# Antibody variants against ribosomal protein uL24

The target was large ribosomal subunit protein uL24 from Legionella pneumophila.

Target sequence: MKRIKSGDEVIVIAGKSKGHIGKVLRVIDDAVVVEGGNLIKKHIKPNPQKPENKGGIITREAPLHVSNVAHYNPVTKKADKVGFKYLESNGVSKKVRYYKSNNEIIDRI

Starting antibody Fv: VH: QVQLVQSGAEVKKPGASVKVSCKAFGYNFTEYDIHWVRQAPGQGLEWVGWIDYNTDKTNYAQKFQGRVTMTRDTSISTAYMELSRLRSDDTAVYYCARDLGLGLGLGIWGQGTMVTVSS VL: DIQMTQSPSSVSASVGDRVTIACRASESVEVFLNWYQQRPGKAPQLLIYAANFLKSGVPSRFSGSGSGTDFTLTINSLQPEDFATYYCQQTKELPWTFGGGTKLEIK

Predicted starting complex, target first:
């Protein structure tokens, strides 16, 4: 079970975006892309063959190394560590993640 | 295993069209963009275009605009590239490749399809 | 379009050597630079994405560095399977463009 998954709320703990809190958009190997984190501008050029396609500048999130992000605990409002445990639900045992500082379950059942 | 399997080699005359297929295995085809890249014999790599996994919107390199059409059939997990009005300088190996996501790079490649255009 | 220039176009090296390959972009691509390996008769394979992230399954003797316009692929302690052609690629803007390649040959 991975420590960080798409949809998790994380805080950047190192680098230029340190302190940024946002949702994980994608996890690729050791790379994590966080909404609004590590922003880089991207220029989209107009296509003269298709005048309805207007160019412009959009913002693009660059990847962060997974070691530079931590889970954000919304109750304690701090970076937190994640533990794993099993919960029984309708006779089925499921492995879930929890915030170590307050034992709140991260994964929704 | 995640893989992309392409249709076989094609020999065409100038002015004809070719349609190359790329069948995906081992992953959810509807979650990743497909790109097409070609390589003329003894030459480097050239990006042809891509098709968006969700919207079917396409973007083509300008030199192929008006001659290339990229489509897909999600019911059989297959992407297609059709190139029309073929010229001898279209002779190349054509690869399909799966985006890592968010335009970060091409992580899975098909085996390539040789298209030979000879007069 | 962003032009990608690789140097050298070829290099001869021995097993165990350390090799560096350079890639220069005609304008800043920030960190959106990838490296591919292509063995003769095979499809390219991704080695490194976003300048310095190693793709899963790629040996740790490969590393990438750089940002902006100047990038380097380093191979420490060459192995026999590393003799191939290497391509850089920018993904900052469309159309995506590749370098001309660097052929790594056995000495």
């Amino acid at each position: 079970m991975k420590r960080i998954k798409s949809g998790d709320e994380v805080i950047v703990i190192a680098g230029k975006s340190k302190g940024h809190i946002g949702k994980v958009l994608r996890v690729i190997d050791d790379a994590v892309v966080v909404e609004g984190g590590n922003l880089i501008k991207k220029h989209i050029k107009p296509n003269p063959q298709k005048p309805e396609n207007k160019g412009g500048i959009i913002t693009r999130e660059a990847p962060l190394h997974v070691s530079n992000v931590a889970h954000y605990n919304p109750v304690t409002k701090k970076a937190d560590k994640v533990g794993f445990k099993y919960l029984e639900s309708n006779g089925v045992s499921k492995k879930v993640r929890y915030y170590k500082s307050n034992n709140e379950i991260i994964d929704r059942i | 295993q995640v893989q992309l399997v392409q249709s076989g080699a094609e020999v065409k005359k100038p002015g004809a069209s070719v349609k190359v297929s790329c069948k995906a295995f081992g992953y959810n085809f509807t979650e990743y963009d497909i790109h097409w890249v070609r390589q003329a014999p003894g030459q480097g790599l050239e990006w042809v275009g891509w098709i968006d996994y969700n919207t079917d919107k396409t973007n083509y390199a300008q030199k192929f605009q008006g001659r290339v059409t990229m489509t897909r059939d999600t019911s059989i997990s297959t992407a297609y590239m059709e190139l029309s009005r073929l010229r001898s300088d279209d002779t190349a190996v054509y690869y399909c490749a799966r985006d890592l996501g968010l335009g970060l790079g091409l992580g899975i490649w098909g085996q390539g399809t040789m298209v030979t255009v000879s007069s | 379009d962003i032009q990608m220039t690789q140097s050298p176009s070829s290099v001869s090296a021995s097993v165990g050597d350390r090799v560096t390959i350079a890639c220069r972009a005609s304008e800043s691509v920030e960190v959106f630079l990838n490296w591919y390996q292509q063995r003769p008769g095979k499809a390219p394979q991704l080695l490194i994405y976003a300048a310095n992230f190693l793709k899963s399954g790629v040996p740790s003797r490969f590393s990438g560095s750089g940002s902006g316009t100047d990038f380097t692929l380093t191979i420490n302690s060459l192995q026999p399977e590393d003799f191939a052609t290497y391509y850089c690629q920018q993904t900052k803007e469309l159309p995506w463009t590749f370098g001309g390649g660097t052929k790594l040959e056995i000495k």

All structures and binding effects described here were predicted by computation, not measured in a laboratory.

## Around target D29 and R26

Step 1 combined N54E in the heavy chain (HC) with K55R and L94Y in the light chain (LC), each chain numbered sequentially. Only LC K55 had a steady contact, a salt bridge to target D29. When modeled, the swaps appeared to enhance binding, and the variant became the baseline, the design to beat.

LC R55 kept the bridge and also packed against target D29, as did LC Y49. The other two positions still made no steady contact. Arginine's broad, flat charged group may have suited the aspartate, but its contribution was not isolated.

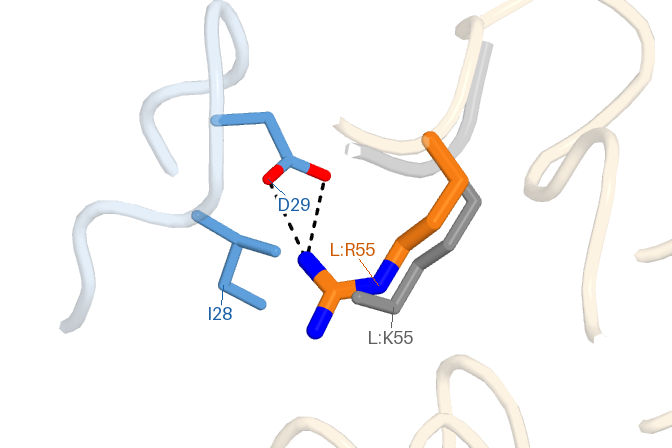
LC K55R beside target I28 and D29, with the old side chain gray, the new one orange and target residues blue. Dashes in these pictures mark polar contacts in a single prediction; a bond that most other predictions lack is treated as absent in the text.

Step 2 tried HC L102Q, LC E30D and LC R55K. The leucine had rested on target R26 and V33, with a backbone hydrogen bond to R60; the glutamate had touched target I40, and the arginine target D29. The set amounted to a predicted downgrade.

The contacts with target V33, R60 and I40 survived, as did the D29 bridge, but packing on R26 and D29 was lost. HC L100 also lost its bond to target R26. Either patch could have accounted for the decline.

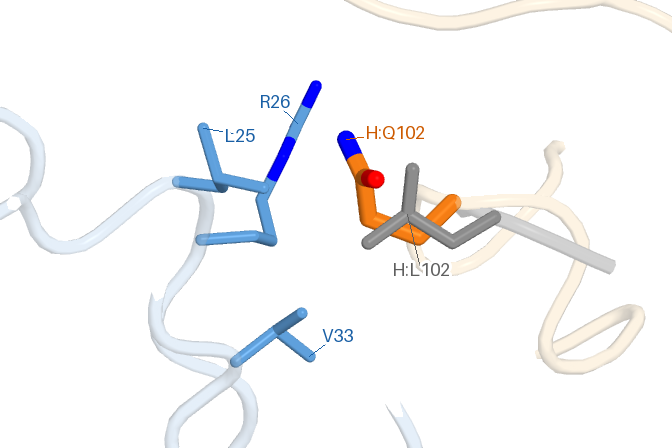
HC L102Q with target L25, R26 and V33.

## Target K42 and the surface around P63

Step 3 made the swap LC K92H, where lysine had lain against target K42. The likely effect was stronger predicted binding, and histidine entered the baseline. It touched the same residue, so the contacts did not explain the gain. Being mostly uncharged, it may have relieved repulsion between the two lysines.

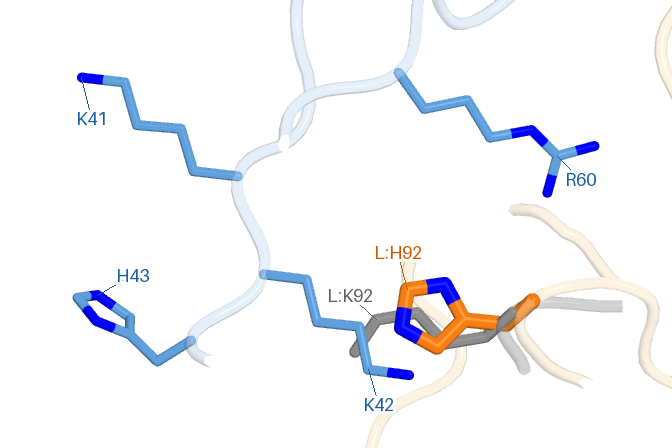
LC K92H with target K41, K42, H43 and R60.

Step 4 tested LC F53L. The phenylalanine had covered target D30, A31, P63, L64 and H65. This variant was predicted to be a worse binder than the baseline. Leucine reached only target P63, and LC Y49 stopped packing against target D29 and A31. The patch seemed to need the breadth of a ring, which may also have supported the nearby tyrosine.

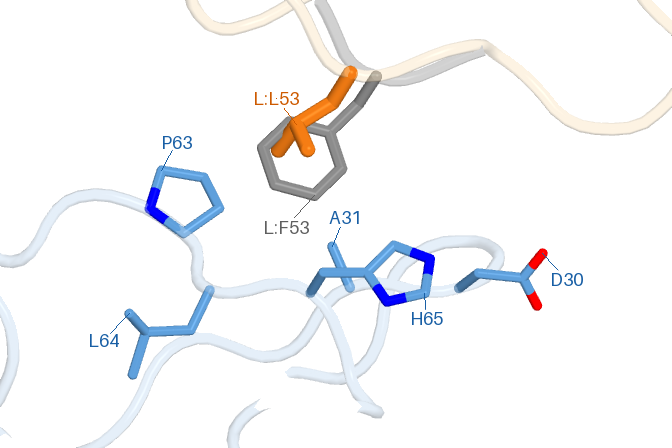
LC F53L with target D30, A31, P63, L64 and H65.

Step 5 combined LC V31W, F32Q and H92W. The valine had grazed target A62, the phenylalanine had met target I40, R60 and A62, and the histidine target K42. Together the substitutions reduced predicted affinity.

LC W31 spread over target I40, A62 and P63, LC Q32 hydrogen-bonded to target R60, and LC W92 engaged target K41 and K42. Salt bridges to target K45 also appeared. However, HC L102, HC G103 and LC T91 all lost their backbone bonds to target R60, a disruption that perhaps outweighed the additions.

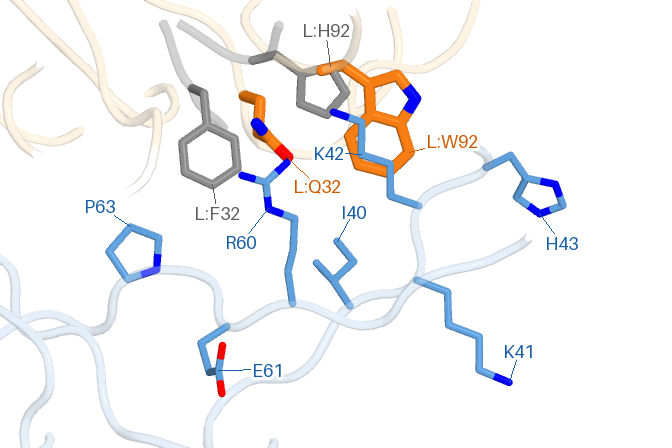
LC F32Q and H92W among target residues including I40, K42 and R60.

Step 6 tried LC H92I, again replacing the histidine against target K42. Once it was introduced, the modeled interaction strengthened, and the swap was carried forward. Isoleucine kept the packing, while target K42 gained a salt bridge from LC E27 and a backbone hydrogen bond with LC S28. A compact nonpolar neighbor plausibly steadied the lysine's hydrocarbon stem and left its charged tip available.

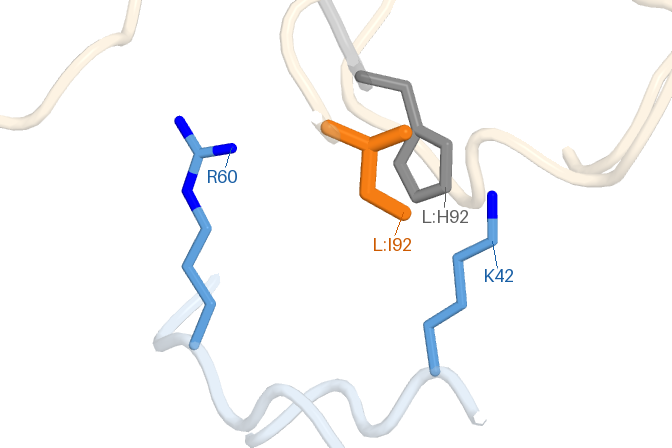
LC H92I with target K42 and R60.

## CDR-H2 and CDR-L2

Step 7, HC E54N, restored the starting residue at a position with no steady target contact. In the model, binding appeared essentially unaffected, and the baseline kept glutamate. Asparagine found no partner either, suggesting that the gain in step 1 had come from the LC swaps.

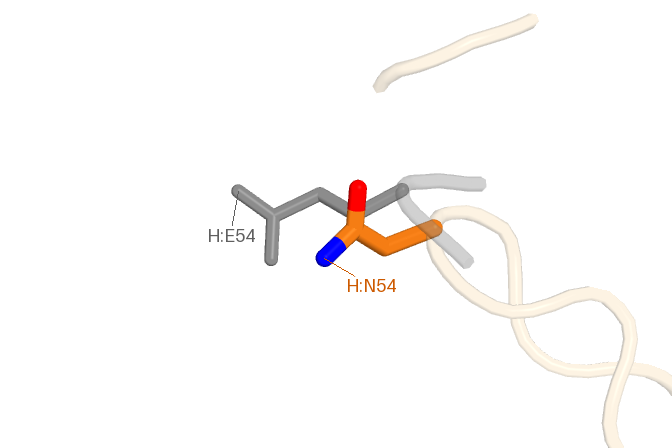
HC E54N, with no target residue near enough to draw.

Step 8, LC F53I, replaced the ring spanning target D30, A31 and P63 through H65. It counted as a downgrade in predicted binding. Isoleucine held only target P63, and LC S56 took up packing on target D29 as LC Y49 lost it. As with leucine, hydrophobicity alone apparently could not replace a wide aromatic face.

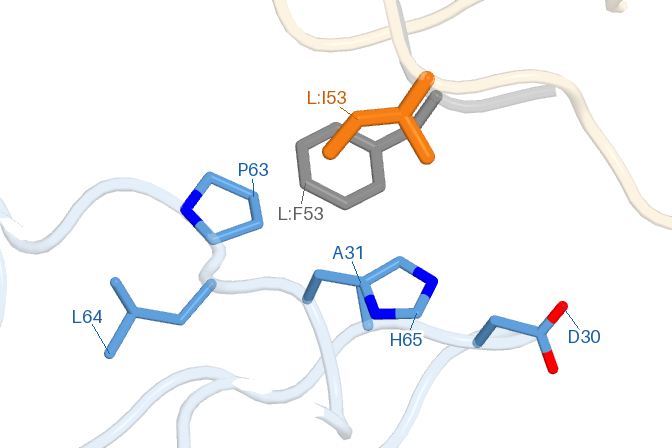
LC F53I with target D30, A31, P63, L64 and H65.

Step 9 introduced HC D56G, removing an aspartate with no lasting target contact. Predicted binding became neither stronger nor weaker, so the baseline stood. Glycine was equally unengaged, and this side chain probably mattered little to the interface.

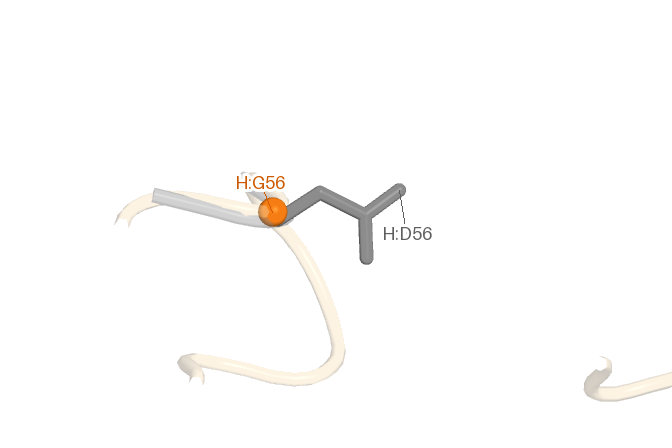
HC D56G, with no target residue near enough to draw.

## CDR-H3 and target R26, I28 and R60

Step 10 combined HC L102G with LC T91D and E93D. The leucine had packed against target R26 and V33, both it and the threonine had bonded to target R60, and the glutamate had paired with target K42. The variant was computed to bind worse than the baseline.

Both aspartates preserved their predecessors' contacts, but glycine only brushed target R26 and R60. The bonds from HC L100 to target R26 and from LC S28 to target K42 disappeared. Losing leucine's bulk was a plausible cause, though the swaps were not separated.

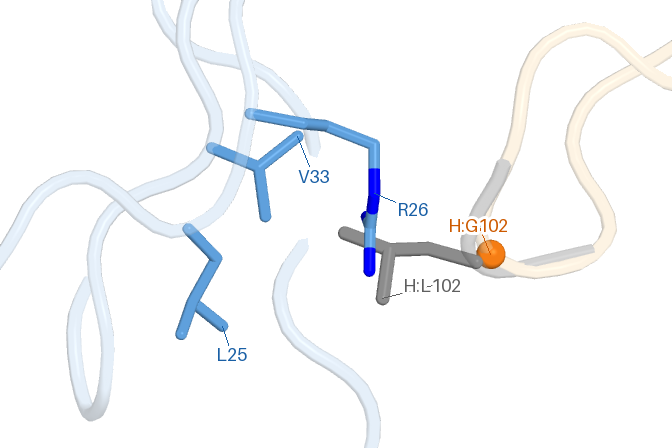
HC L102G with target L25, R26 and V33.

Step 11, HC L102P, changed only that leucine on target R26 and V33. The substitution reduced expected affinity. Proline retained the backbone bond to target R60 but neither packing contact. Despite new contacts elsewhere, HC G103 let go of target R60, and LC E93 of target K42. Like glutamine and glycine, proline probably lacked the nonpolar reach to span this patch.

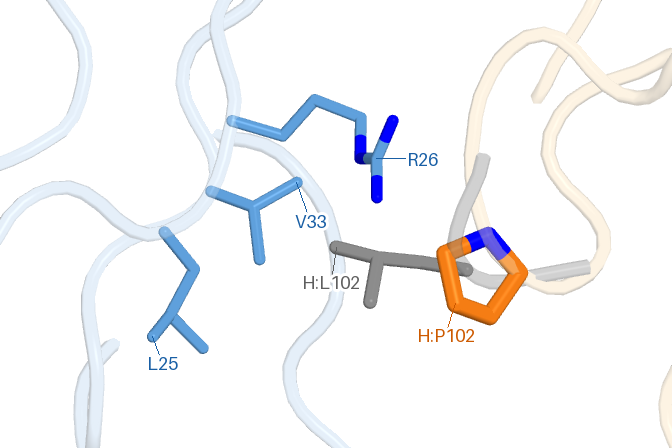
HC L102P with target L25, R26 and V33.

Step 12 tested HC L100F. This leucine had leaned on target I28 and made a backbone hydrogen bond to R26. With phenylalanine in place, the predicted interaction weakened.

Both contacts persisted, while HC L104 gained packing on target I28 and LC I92 a backbone bond to target R60. Yet HC L102 came off target R26, and HC G103 lost its bond to target R60. The larger ring may have shifted the rest of the loop.

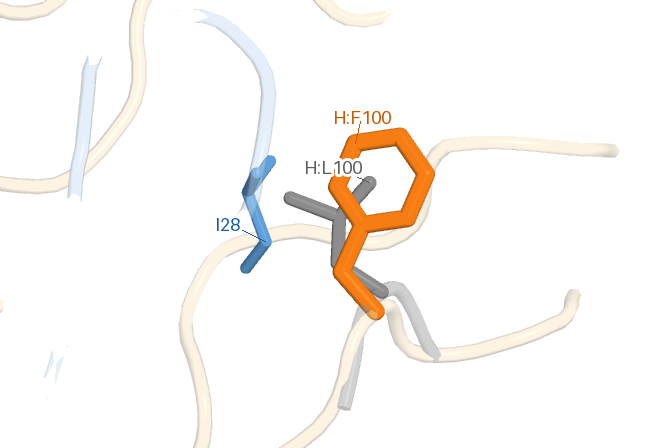
HC L100F beside target I28.

Step 13, HC L100E, put a charge in place of the same leucine by target R26 and I28. As modeled, it appeared to impair binding. Glutamate still touched target I28, but the backbone bond to target R26 passed to HC E31, and the neighboring contacts changed as they had with phenylalanine. Such different replacements causing similar rearrangements suggested that leucine's particular shape kept the loop seated.

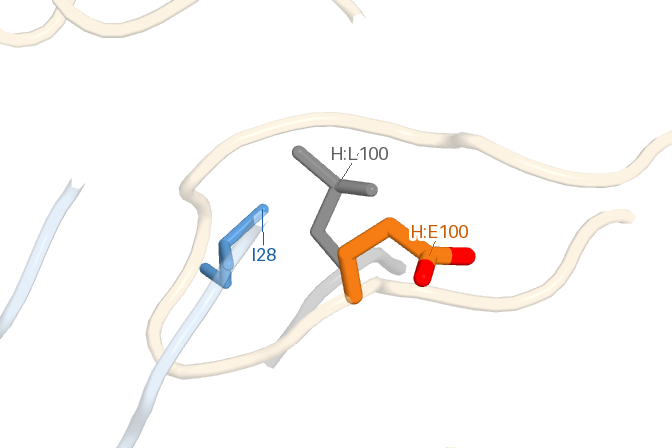
HC L100E beside target I28.

## Around target I28 and K42

Step 14 joined HC L100G to LC S28N and Y49D. The leucine had engaged target R26 and I28, and the serine target K42. The framework tyrosine had packed against target I28, D29 and A31, hydrogen-bonding to the I28 backbone and to D29. The combination was a large predicted downgrade.

The antibody could not be placed reliably on the target, so no new contacts could be read. Removing two side chains from target I28 while bringing a negative charge near D29 might have been responsible.

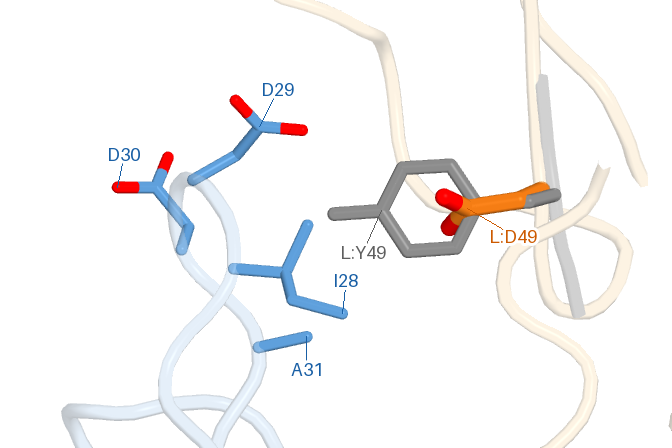
LC Y49D laid onto the baseline's pose, with target I28, D29, D30 and A31.

Step 15 tried LC S28T, where serine had formed a backbone hydrogen bond with target K42. The expected effect was about the same binding strength, and serine stayed. Threonine made the same bond, which presumably did not depend on the extra methyl group.

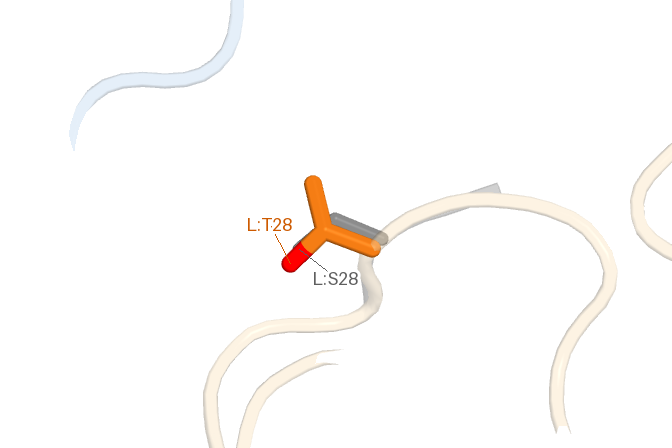
LC S28T, with no target residue near enough to draw.

Step 16, LC Y49W, enlarged the ring against target I28, D29 and A31. The variant was predicted to be about as good a binder as the baseline and was not adopted.

Tryptophan packed against target I28, A31 and P63 and bonded to D29, but no longer to the I28 backbone. HC L100 lost its bond to target R26, and HC L104 its contact with target P63. Gains and losses may have roughly canceled.

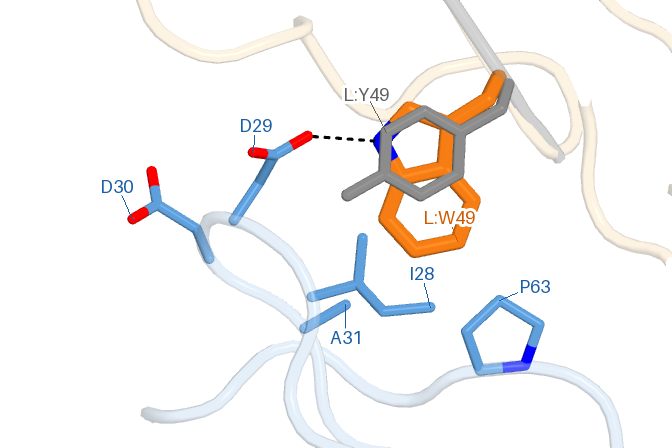
LC Y49W with target I28, D29, D30, A31 and P63.

Step 17, LC E93Y, replaced a glutamate that formed a salt bridge with target K42. The substitution lowered predicted affinity. Tyrosine lay against target K42 and I44, but that packing apparently did not repay the lost charge pair.

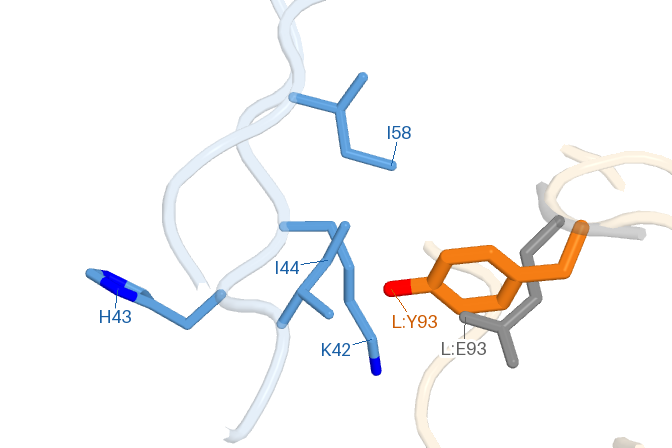
LC E93Y with target K42, H43, I44 and I58.

## The whole interface

The best design was the baseline set in step 6, carrying HC N54E and LC K55R, K92I and L94Y. It was predicted to bind far better than the start, with moderate confidence in the modeled interface.

Final sequence: VH: QVQLVQSGAEVKKPGASVKVSCKAFGYNFTEYDIHWVRQAPGQGLEWVGWIDYETDKTNYAQKFQGRVTMTRDTSISTAYMELSRLRSDDTAVYYCARDLGLGLGLGIWGQGTMVTVSS VL: DIQMTQSPSSVSASVGDRVTIACRASESVEVFLNWYQQRPGKAPQLLIYAANFLRSGVPSRFSGSGSGTDFTLTINSLQPEDFATYYCQQTIEYPWTFGGGTKLEIK

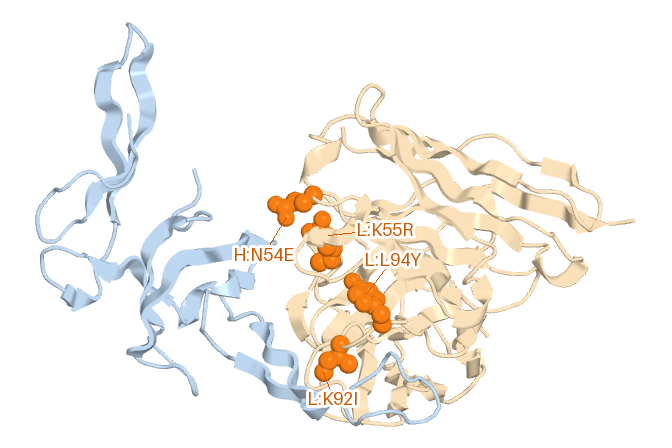
The final complex, with the target pale blue, the binder pale orange and side chains that differ from the start as orange spheres.

The predictions favored leucines at HC 100 and 102 against target R26, I28 and V33, along with intact backbone bonds from HC L102, HC G103 and LC T91 to target R60. They also favored aromatic rings: phenylalanine at LC 53 across the target P63 patch, and tyrosine or tryptophan at LC 49. Near target K42, the preferred arrangement was a nonpolar isoleucine at LC 92 beside an acidic residue at LC 93. Support for LC R55 and F32 came only from combined swaps, while HC 54, HC 56 and LC 28 tolerated the single swaps tried.

The predictions argued against trading the LC 53 ring for an aliphatic side chain, reshaping either HC leucine or giving up the LC 93 salt bridge. Added contacts were no guarantee of better predicted binding, particularly when bonds to target R60 were lost.